# Designing a minibinder against a Streptomyces TraR/DksA family regulator

The target is a TraR/DksA family transcriptional regulator from Streptomyces, or possibly one domain of it.

Target sequence: MTAASSRTTTFDQQIPDCLSVVGPGWHPLLMRLHDQLLALASDYRIEQLTPRLGGLRIYVADRFDDDGEFDGTWADTAGRLAEAVELEAEKTCETCGSPGRARFHGDQHRTWIKTLCDECKAAGPQSPPGVDAP

The site spans a helical stretch from Gly72 to Lys91, strand residues including Glu47, Arg57 and Tyr59, and loop residues including Leu53, Asp62, Phe64 and Phe70. An 81-residue minibinder faces it with its second and third helices.

Starting binder: MRKITEEELERLKRELHSIMLELVEAYRRGESKEEILRRYSKKKRKVKRKLVGSSREYYERFRVAEQQFYYVEFFIRRGRR

Predicted starting complex, target first:
């Protein structure tokens, strides 16, 4: 990301403001991460939360002290928590929250990879276009 | 208070790159994807923690190398095996 475009419109958000970008099966694991991050810093921010190819990319914004110096303890702790959730999401049906695995989803012209359980895969409601898009 | 130097920043970037190459080699040898991603992500975070006390400029320069590591992790996580 270029520096010029990163500050144009809004605050970086907290997890509850980002839930609409993923299916409801992943909401509980994200809300657990939210509670953990709130306990560490009430003003934490998410720099990136993006579904990608059946997985989830979570980048918790790094923090700096009043002197502008990098907070390494925050980065280590928040990064560990986010990574655990990323790994859990890859095993969790995005639709219902049951154990799941990566599946090809979509039609012959556009294929998405989503993590789904057998039941949700078989049930067949397609995600709207763009759910897996960058 | 400890201050990171330019030379120390470049050493950390080289250390991060070395860890990334080890991850690629472990993947090529057929080691478990979940295990190697956990192991090498932890090593990456330990290197990043050594940025404590660094300026914003040095942090941003390290972030460039970290993004490259992320792309390798992502490829391995979602790649065929």
């Amino acid at each position: 990301m270029t520096a010029a475009s990163s500050r144009t419109t809004t605050f970086d958000q907290q997890i509850p403001d980002c839930l609409s970008v993923v299916g409801p099966g992943w909401h509980p694991l994200l809300m657990r991460l939210h509670d953990q991050l709130l306990a560490l810093a009430s003003d934490y921010r998410i720099e990136q939360l993006t579904p990608r190819l059946g997985g989830l990319r979570i980048y918790v914004a790094d923090r700096f002290d009043d002197d502008g110096e990098f907070d390494g303890t925050w980065a280590d702790t928040a990064g560990r928590l986010a990574e655990a959730v990323e790994l859990e999401a890859e095993k969790t049906c995005e639709t219902c929250g049951s154990p799941g695995r990566a599946r090809f989803h979509g039609d012959q012209h556009r294929t998405w990879i989503k993590t789904l359980c057998d039941e949700c895969k078989a049930a067949g409601p397609q995600s709207p276009p763009g759910v897996d898009a960058p | 208070m400890r201050k990171i130097t330019e030379e120390e920043l470049e050493r950390l970037k080289r250390e991060l790159h070395s860890i990334m190459l080890e991850l690629v080699e472990a993947y090529r040898r057929g080691e478990s994807k979940e295990e190697i991603l956990r192991r090498y992500s932890k090593k990456k975070r330990k290197v990043k923690r050594k940025l404590v006390g660094s300026s914003r400029e040095y942090y941003e320069r390290f972030r460039v190398a970290e993004q490259q590591f992320y792309y390798v992790e992502f490829f391995i996580r979602r790649g065929r095996r």

All structures and binding effects described here come from computation, not from measurement. Each variant is built on and compared with the baseline, the best design up to that point.

## 1. Arg49→Lys

With Arg49→Lys, predicted affinity for the target stays about the same. In binder helix 2, the arginine hydrogen-bonds to target Thr73 and forms a salt bridge with Asp76, whereas lysine simply rests against Gly72. Those polar links seem dispensable here, perhaps because lysine keeps a positive charge near the acidic surface. The baseline retains arginine.

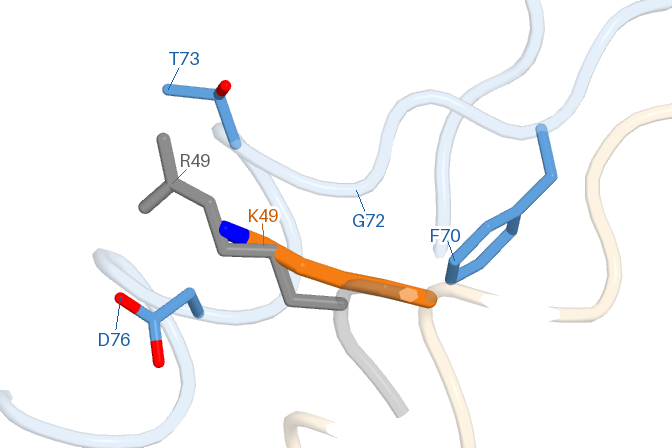
Arg49→Lys beside target Gly72, Thr73 and Asp76, with the old side chain gray, the new one orange and target residues blue. Each close-up shows one of several predicted models, with close polar atoms joined by dashes; some don't hold up in repeat predictions, and the text doesn't count them.

## 2. Arg63→Ala

The binder with Arg63→Ala should bind less avidly than the baseline. From helix 3, Arg63 pairs with target Glu47 and both hydrogen-bonds to and leans on target Tyr59. Alanine lacks the reach and charge to do this, which may be why the variant cannot be placed reliably on the target. Arginine stays.

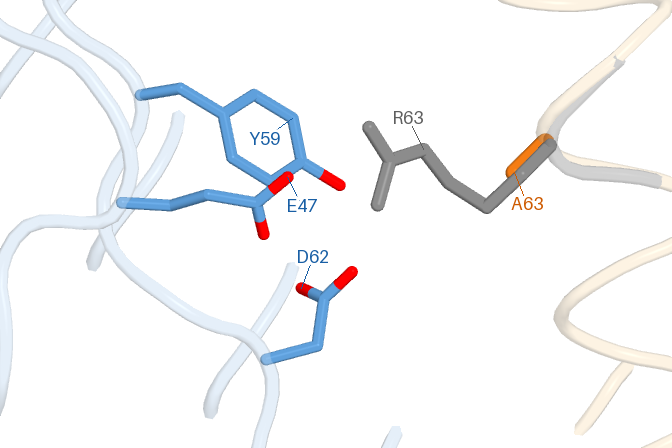
Arg63→Ala, overlaid on the earlier design's pose, with target Glu47, Tyr59 and Asp62.

## 3. Tyr59→Leu

In a word, the prediction for binder Tyr59→Leu is worse. This helix 3 tyrosine lies against target Asp62, Phe64 and Phe70 and donates a hydrogen bond to Asp62. With leucine, the binding pose becomes uncertain. A smaller, branched side chain probably fits these aromatic neighbors less well than a flat ring, though the hydroxyl is lost too. The change is dropped.

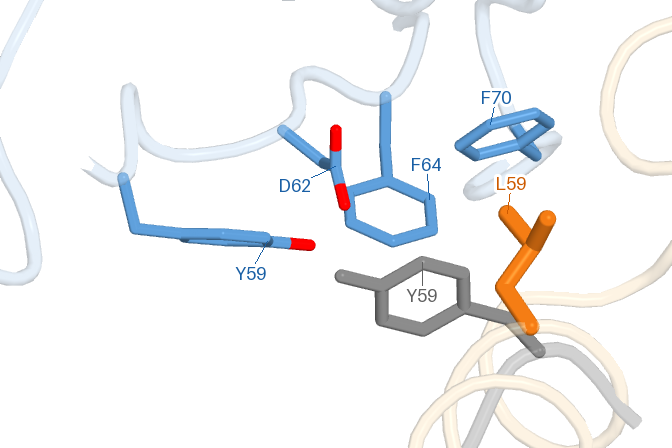
Binder Tyr59→Leu, superimposed on the earlier pose, with target Tyr59, Asp62, Phe64 and Phe70.

## 4. Val52→Ser

Introduce Val52→Ser and the result is a large improvement in predicted binding. In the loop between binder helices 2 and 3, valine only grazes target Phe70. Serine hydrogen-bonds to the backbone of Phe70 and Gly72. Binder Gly53 also gains a backbone-to-backbone hydrogen bond with Phe70, and Arg49 settles against target Thr73 and Asp76.

A small hydroxyl side chain can satisfy exposed backbone groups as valine cannot, and it seems to let the two loops fit closely together. This variant becomes the baseline.

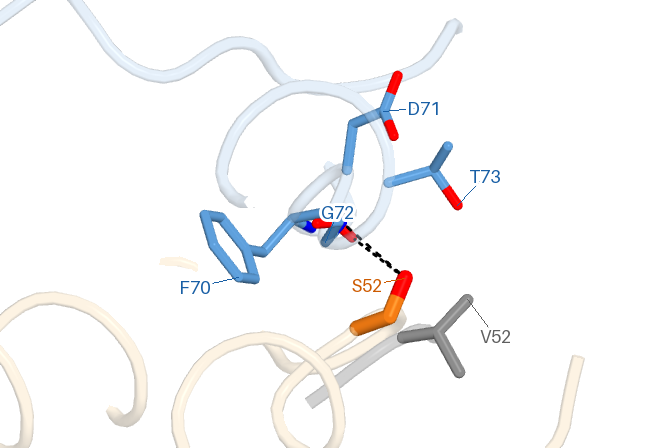
Val52→Ser next to target Phe70, Asp71, Gly72 and Thr73.

## 5. Tyr71→Glu

If the binder acquires Tyr71→Glu, the complex is expected to be about as stable as before. The helix 3 tyrosine just brushes target Arg52, and glutamate finds no lasting partner despite its opposite charge. Binder Arg49 slips off target Thr73 at no evident cost. Position 71 looks peripheral, and the change is not kept.

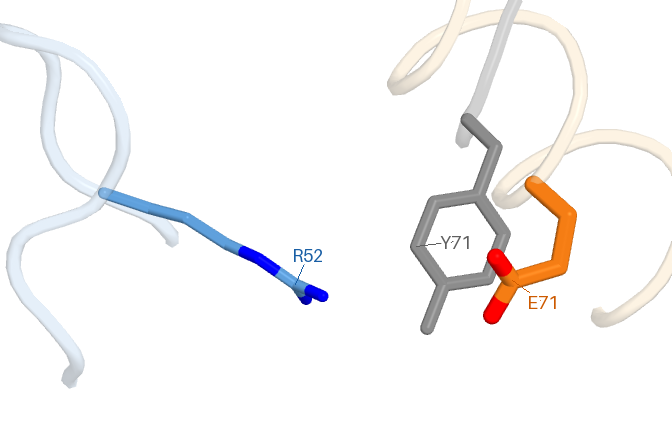
Tyr71→Glu near target Arg52.

## 6. Lys48→Gln and Gln67→Met

Relative to the baseline, the variant with Lys48→Gln and Gln67→Met probably binds far worse. In helix 2, glutamine preserves Lys48's contact with target Phe70 but loses its salt bridge to Asp62 and hydrogen bond to target Tyr59. In helix 3, methionine gives up Gln67's faint contact with target Arg57. Binder Arg45 shifts and Arg49 loses some packing.

The missing positive charge is a plausible cause, but the two changes cannot be separated. Neither is kept.

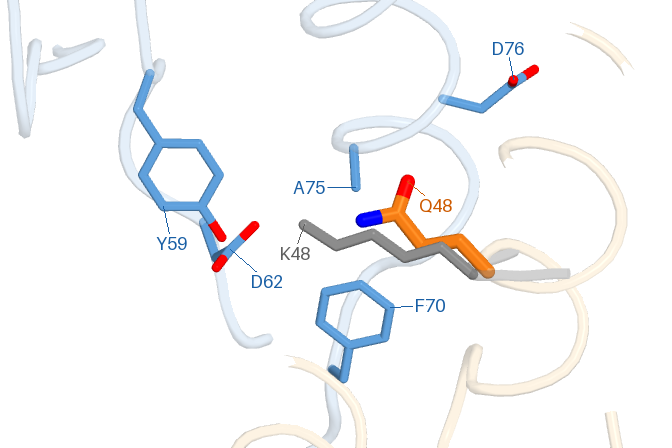
Lys48→Gln with target Tyr59, Asp62, Phe70 and Asp76.

## 7. Arg56→Met and Arg63→Met

With Arg56→Met and Arg63→Met, affinity will probably fall steeply. At position 56 in helix 3, methionine lies against target Phe64 as arginine does. Met63, however, loses the links to target Glu47 and Tyr59 and only skims Asp62. Binder Lys48 also loses its hydrogen bond to target Tyr59.

Together with the alanine variant, this suggests that position 63 needs arginine's charged tip as well as its length, although Met56 may share the blame. Both arginines stay.

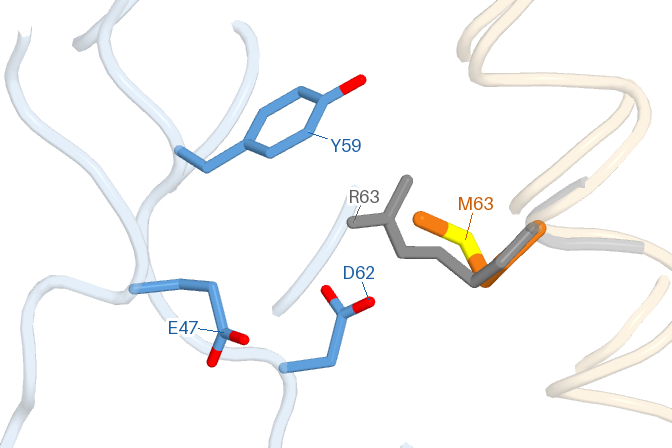
Arg63→Met with target Glu47, Tyr59 and Asp62.

## 8. Lys44→Glu and Gln67→Val

The binder with Lys44→Glu and Gln67→Val should bind much less avidly than the baseline. Position 44, in helix 2, has no persistent target contact with either residue, and Val67 loses only a glancing one with target Arg57. Elsewhere, binder Lys48 and Arg63 both let go of target Tyr59.

Contacts at the changed positions do not explain so large a drop. Added negative charge near an acidic site could contribute, as could valine's poor fit to helices. The pair is discarded.

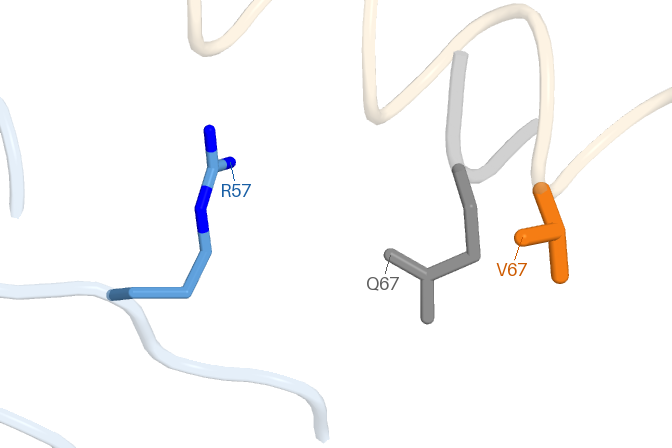
Gln67→Val near target Arg57.

## 9. Met1→Gln and Tyr59→Phe

For Met1→Gln with binder Tyr59→Phe, the one-word forecast is neutral. The binder's first residue stays off the target. Phe59 loses the hydrogen bond to target Asp62 but still lies against Asp62, Phe64 and Phe70. Set beside the leucine variant, this suggests that the aromatic ring matters more than the hydroxyl. The baseline is unchanged.

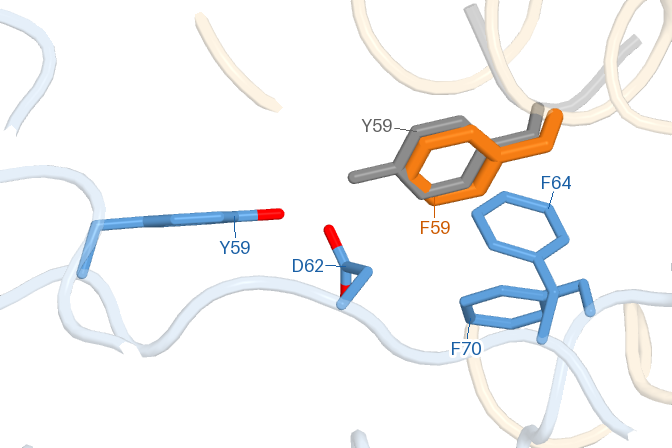
Binder Tyr59→Phe with target Tyr59, Asp62, Phe64 and Phe70.

## 10. Arg45→Lys and Arg78→Tyr

Introducing Arg45→Lys and Arg78→Tyr brings a large decline in predicted binding. In helix 2, Arg45 bridges target Asp76 and Glu83 while lying along Gly79 and Arg80. Lysine holds only Glu83 and Arg80. At the end of helix 3, Tyr78 touches target Leu53 and Gly55 but lacks the arginine's hydrogen bonds to Thr115 and the Leu53 backbone. Binder Ser52 also loses its bond to target Phe70.

Arginine's broad tip can serve several partners at once, so either change could be costly. Neither is carried forward.

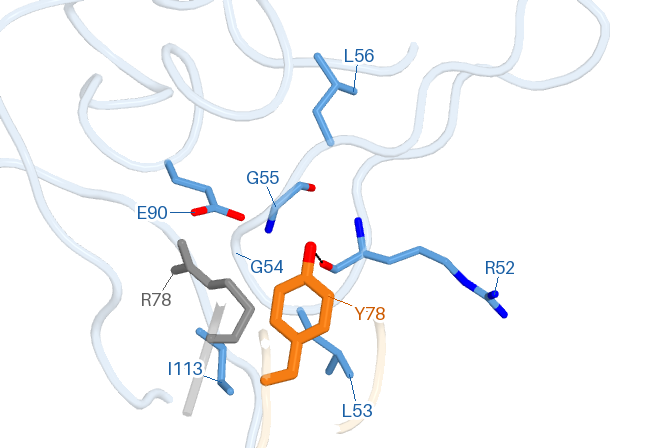
Arg78→Tyr among target Arg52, Leu53, Gly54, Gly55 and Glu90.

## 11. Arg45→Tyr

If the binder takes on Arg45→Tyr, the modelled complex is much less stable. Tyrosine covers target Asp76, Gly79 and Arg80 and hydrogen-bonds to Glu83, but both salt bridges are gone. Binder Arg78 also comes away from target Leu53. Bulk and a hydroxyl appear to be poor substitutes for a positive charge between two carboxylates, and Arg45 stays.

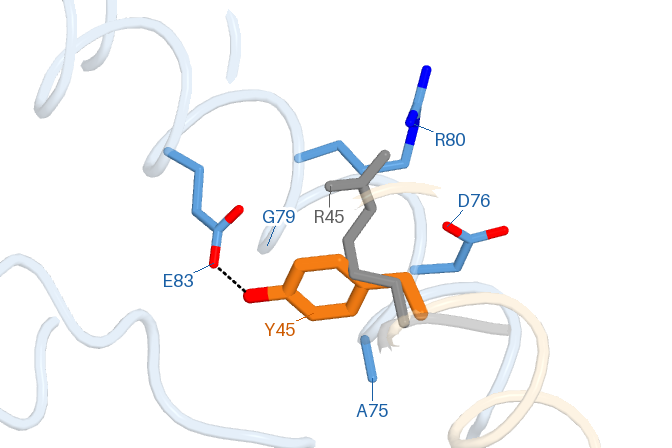
Arg45→Tyr with target Asp76, Gly79, Arg80 and Glu83.

## 12. Lys44→Arg

Compared with the baseline, the Lys44→Arg variant probably binds about the same. Neither side chain holds a contact with the target, and the charge on helix 2 is preserved. This fits a role for overall charge at position 44 without demonstrating one. Lysine remains.

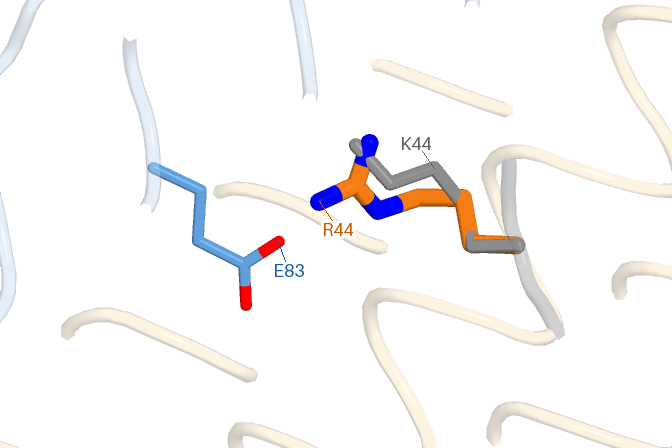
Lys44→Arg with target Glu83.

## 13. Met1→Ala and Glu34→Gly

With Met1→Ala and Glu34→Gly, predicted affinity hardly moves. Position 1 again makes no contact. Glycine removes the salt bridge from helix 2 to target Lys91, and binder Lys48 loses its hydrogen bond to target Tyr59. Neither link seems essential, and salt bridges exposed to water often contribute little. The changes are not adopted.

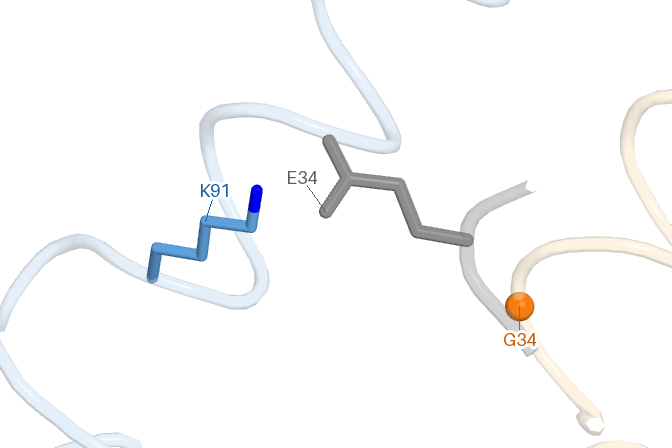
Glu34→Gly near target Lys91.

## 14. Leu51→Asn

The binder with Leu51→Asn should bind far less avidly than the baseline. At the end of helix 2, leucine rests against target Phe70, while asparagine makes no sustained contact. Binder Ser52 now touches Phe70, but Arg49 loses packing against target Thr73 and Asp76, and Lys48 loses its hydrogen bond. The phenyl ring probably needs a hydrophobic partner here, which may also steady the neighboring residues. Leucine stays.

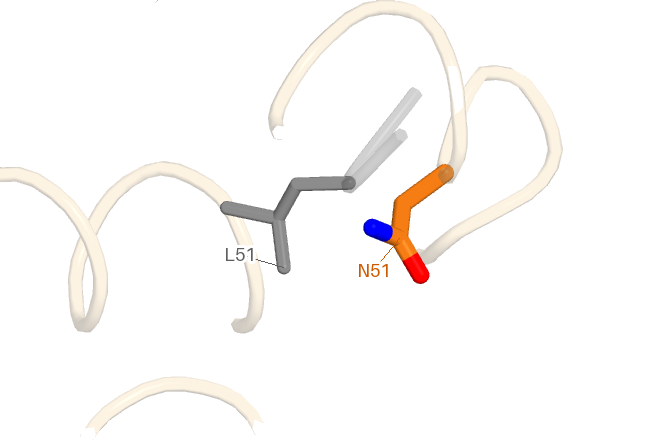
Leu51→Asn, with the old binder overlaid on the new pose and no target residue near enough to draw.

## 15. Ser54→Ala and Glu73→Arg

Summed up in a word, the prediction for Ser54→Ala with Glu73→Arg is better. Loop position 54 keeps its backbone hydrogen bond to target Phe70 with either side chain. In helix 3, Glu73 has no regular partner, whereas Arg73 forms a salt bridge with target Glu86. It takes this over from binder Arg77 and also comes near the positive charge of target Arg57.

Replacing an acid with a base near Glu86 may explain the gain, but neither change is tested alone. Both enter the baseline.

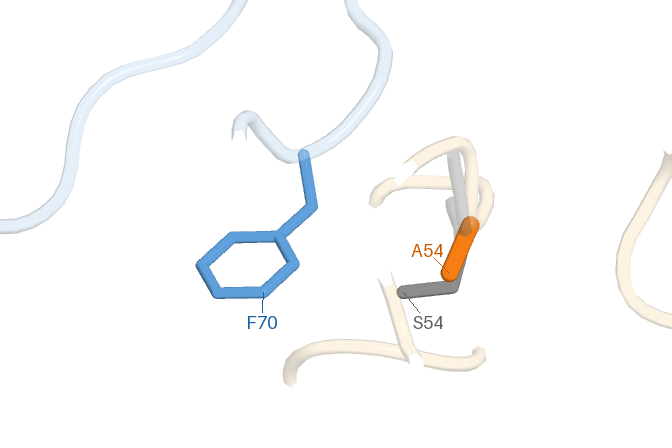
Ser54→Ala beside target Phe70.

## 16. Arg78→Met

Introduce Arg78→Met and predicted binding shows essentially no shift. In the current baseline, Arg78 only leans on target Leu53, and methionine does likewise. A long, flexible side chain seems sufficient for this nonpolar contact, with or without a charge. The baseline keeps arginine.

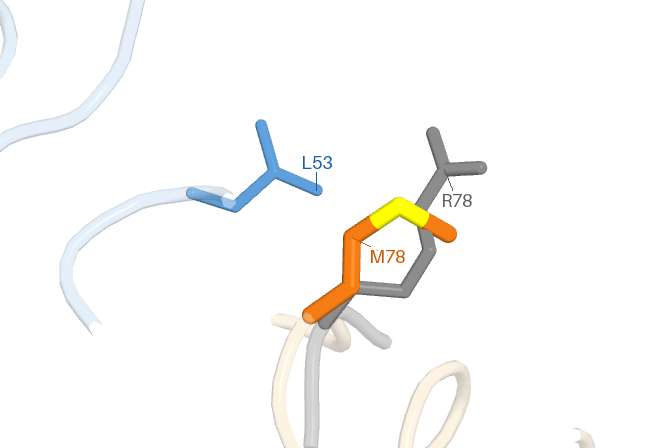
Arg78→Met beside target Leu53.

## 17. Lys48→Glu

If the binder acquires Lys48→Glu, the complex is expected to be far less stable. Lysine pairs with target Asp62, hydrogen-bonds to target Tyr59 and touches Phe70. With glutamate, no dependable pose emerges, plausibly because an attraction to Asp62 turns into repulsion. This agrees with the earlier variant containing Gln48, and lysine stays.

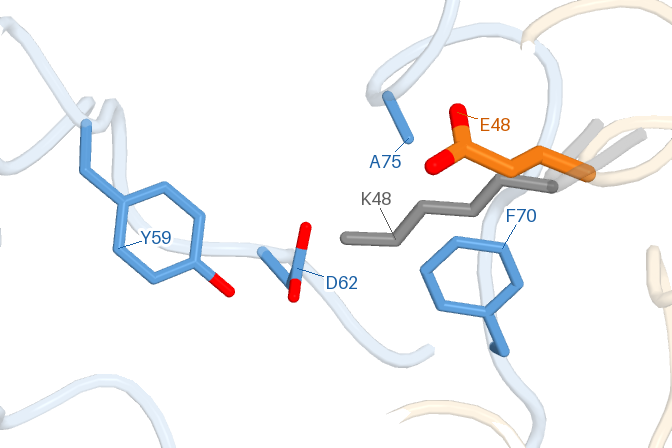
Lys48→Glu with target Tyr59, Asp62, Phe70 and Ala75.

## 18. Ile76→Val and Arg78→Met

Relative to the baseline, the variant with Ile76→Val and Arg78→Met probably binds about equally well. Position 76 in helix 3 does not engage the target with either residue, and Met78 again rests on target Leu53. Binder Arg77 gains a hydrogen bond to the Leu53 backbone with no apparent benefit. Neither change is kept.

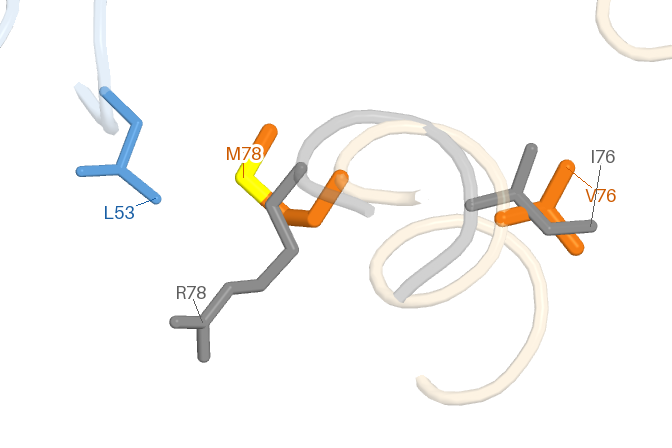
Arg78→Met and Ile76→Val with target Leu53.

## 19. Ser18→Ala and Gly79→Ala

With Ser18→Ala and Gly79→Ala, affinity will probably stay put. Neither binder position, in helix 1 and the C-terminal tail respectively, has a stable target contact before or after. Binder Arg80 newly touches target Phe104, apparently to little effect. The baseline stands.

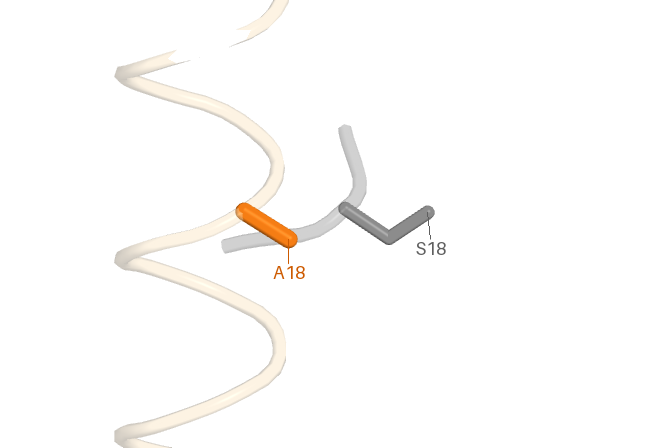
Ser18→Ala, with no target residue close enough to show.

## The resulting design

The best design is variant 15, which carries Val52→Ser, Ser54→Ala and Glu73→Arg. It is predicted to bind far better than the starting binder, and its interface is modelled with confidence.

Final binder: MRKITEEELERLKRELHSIMLELVEAYRRGESKEEILRRYSKKKRKVKRKLSGASREYYERFRVAEQQFYYVRFFIRRGRR

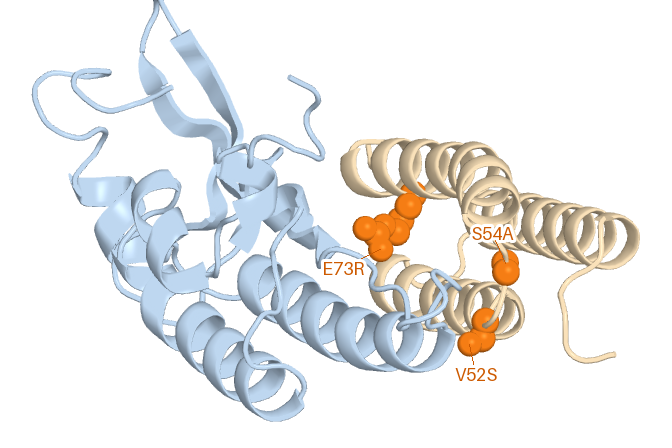
The final complex, with the target pale blue, the binder pale orange and side chains that differ from the start as orange spheres.

## What this target wants from a binder

The predictions favor positive side chains facing the target's acids: binder Arg45 between Asp76 and Glu83, Lys48 at Asp62, and Arg63 at Glu47. Arg73 at Glu86 may help too, though its effect is not separated from that of Ala54.

Around target Phe64 and Phe70, they favor an aromatic ring at binder position 59, either tyrosine or phenylalanine, and a hydrophobic residue such as Leu51. Serine at binder position 52 gives the clearest single gain, apparently by helping the binder's loop hydrogen-bond to the target backbone at Phe70 and Gly72.

Binder positions 1, 18, 34, 71, 76 and 79 tolerate the changes tried, as does 49 with lysine, 44 with arginine and 78 with methionine. The predictions argue against removing the positive charge at 45, 48 or 63, replacing the ring at 59 with leucine, or making 51 polar. Changing Gln67 or making position 44 acidic also calls for caution, since each appears only in paired changes with much weaker predicted binding.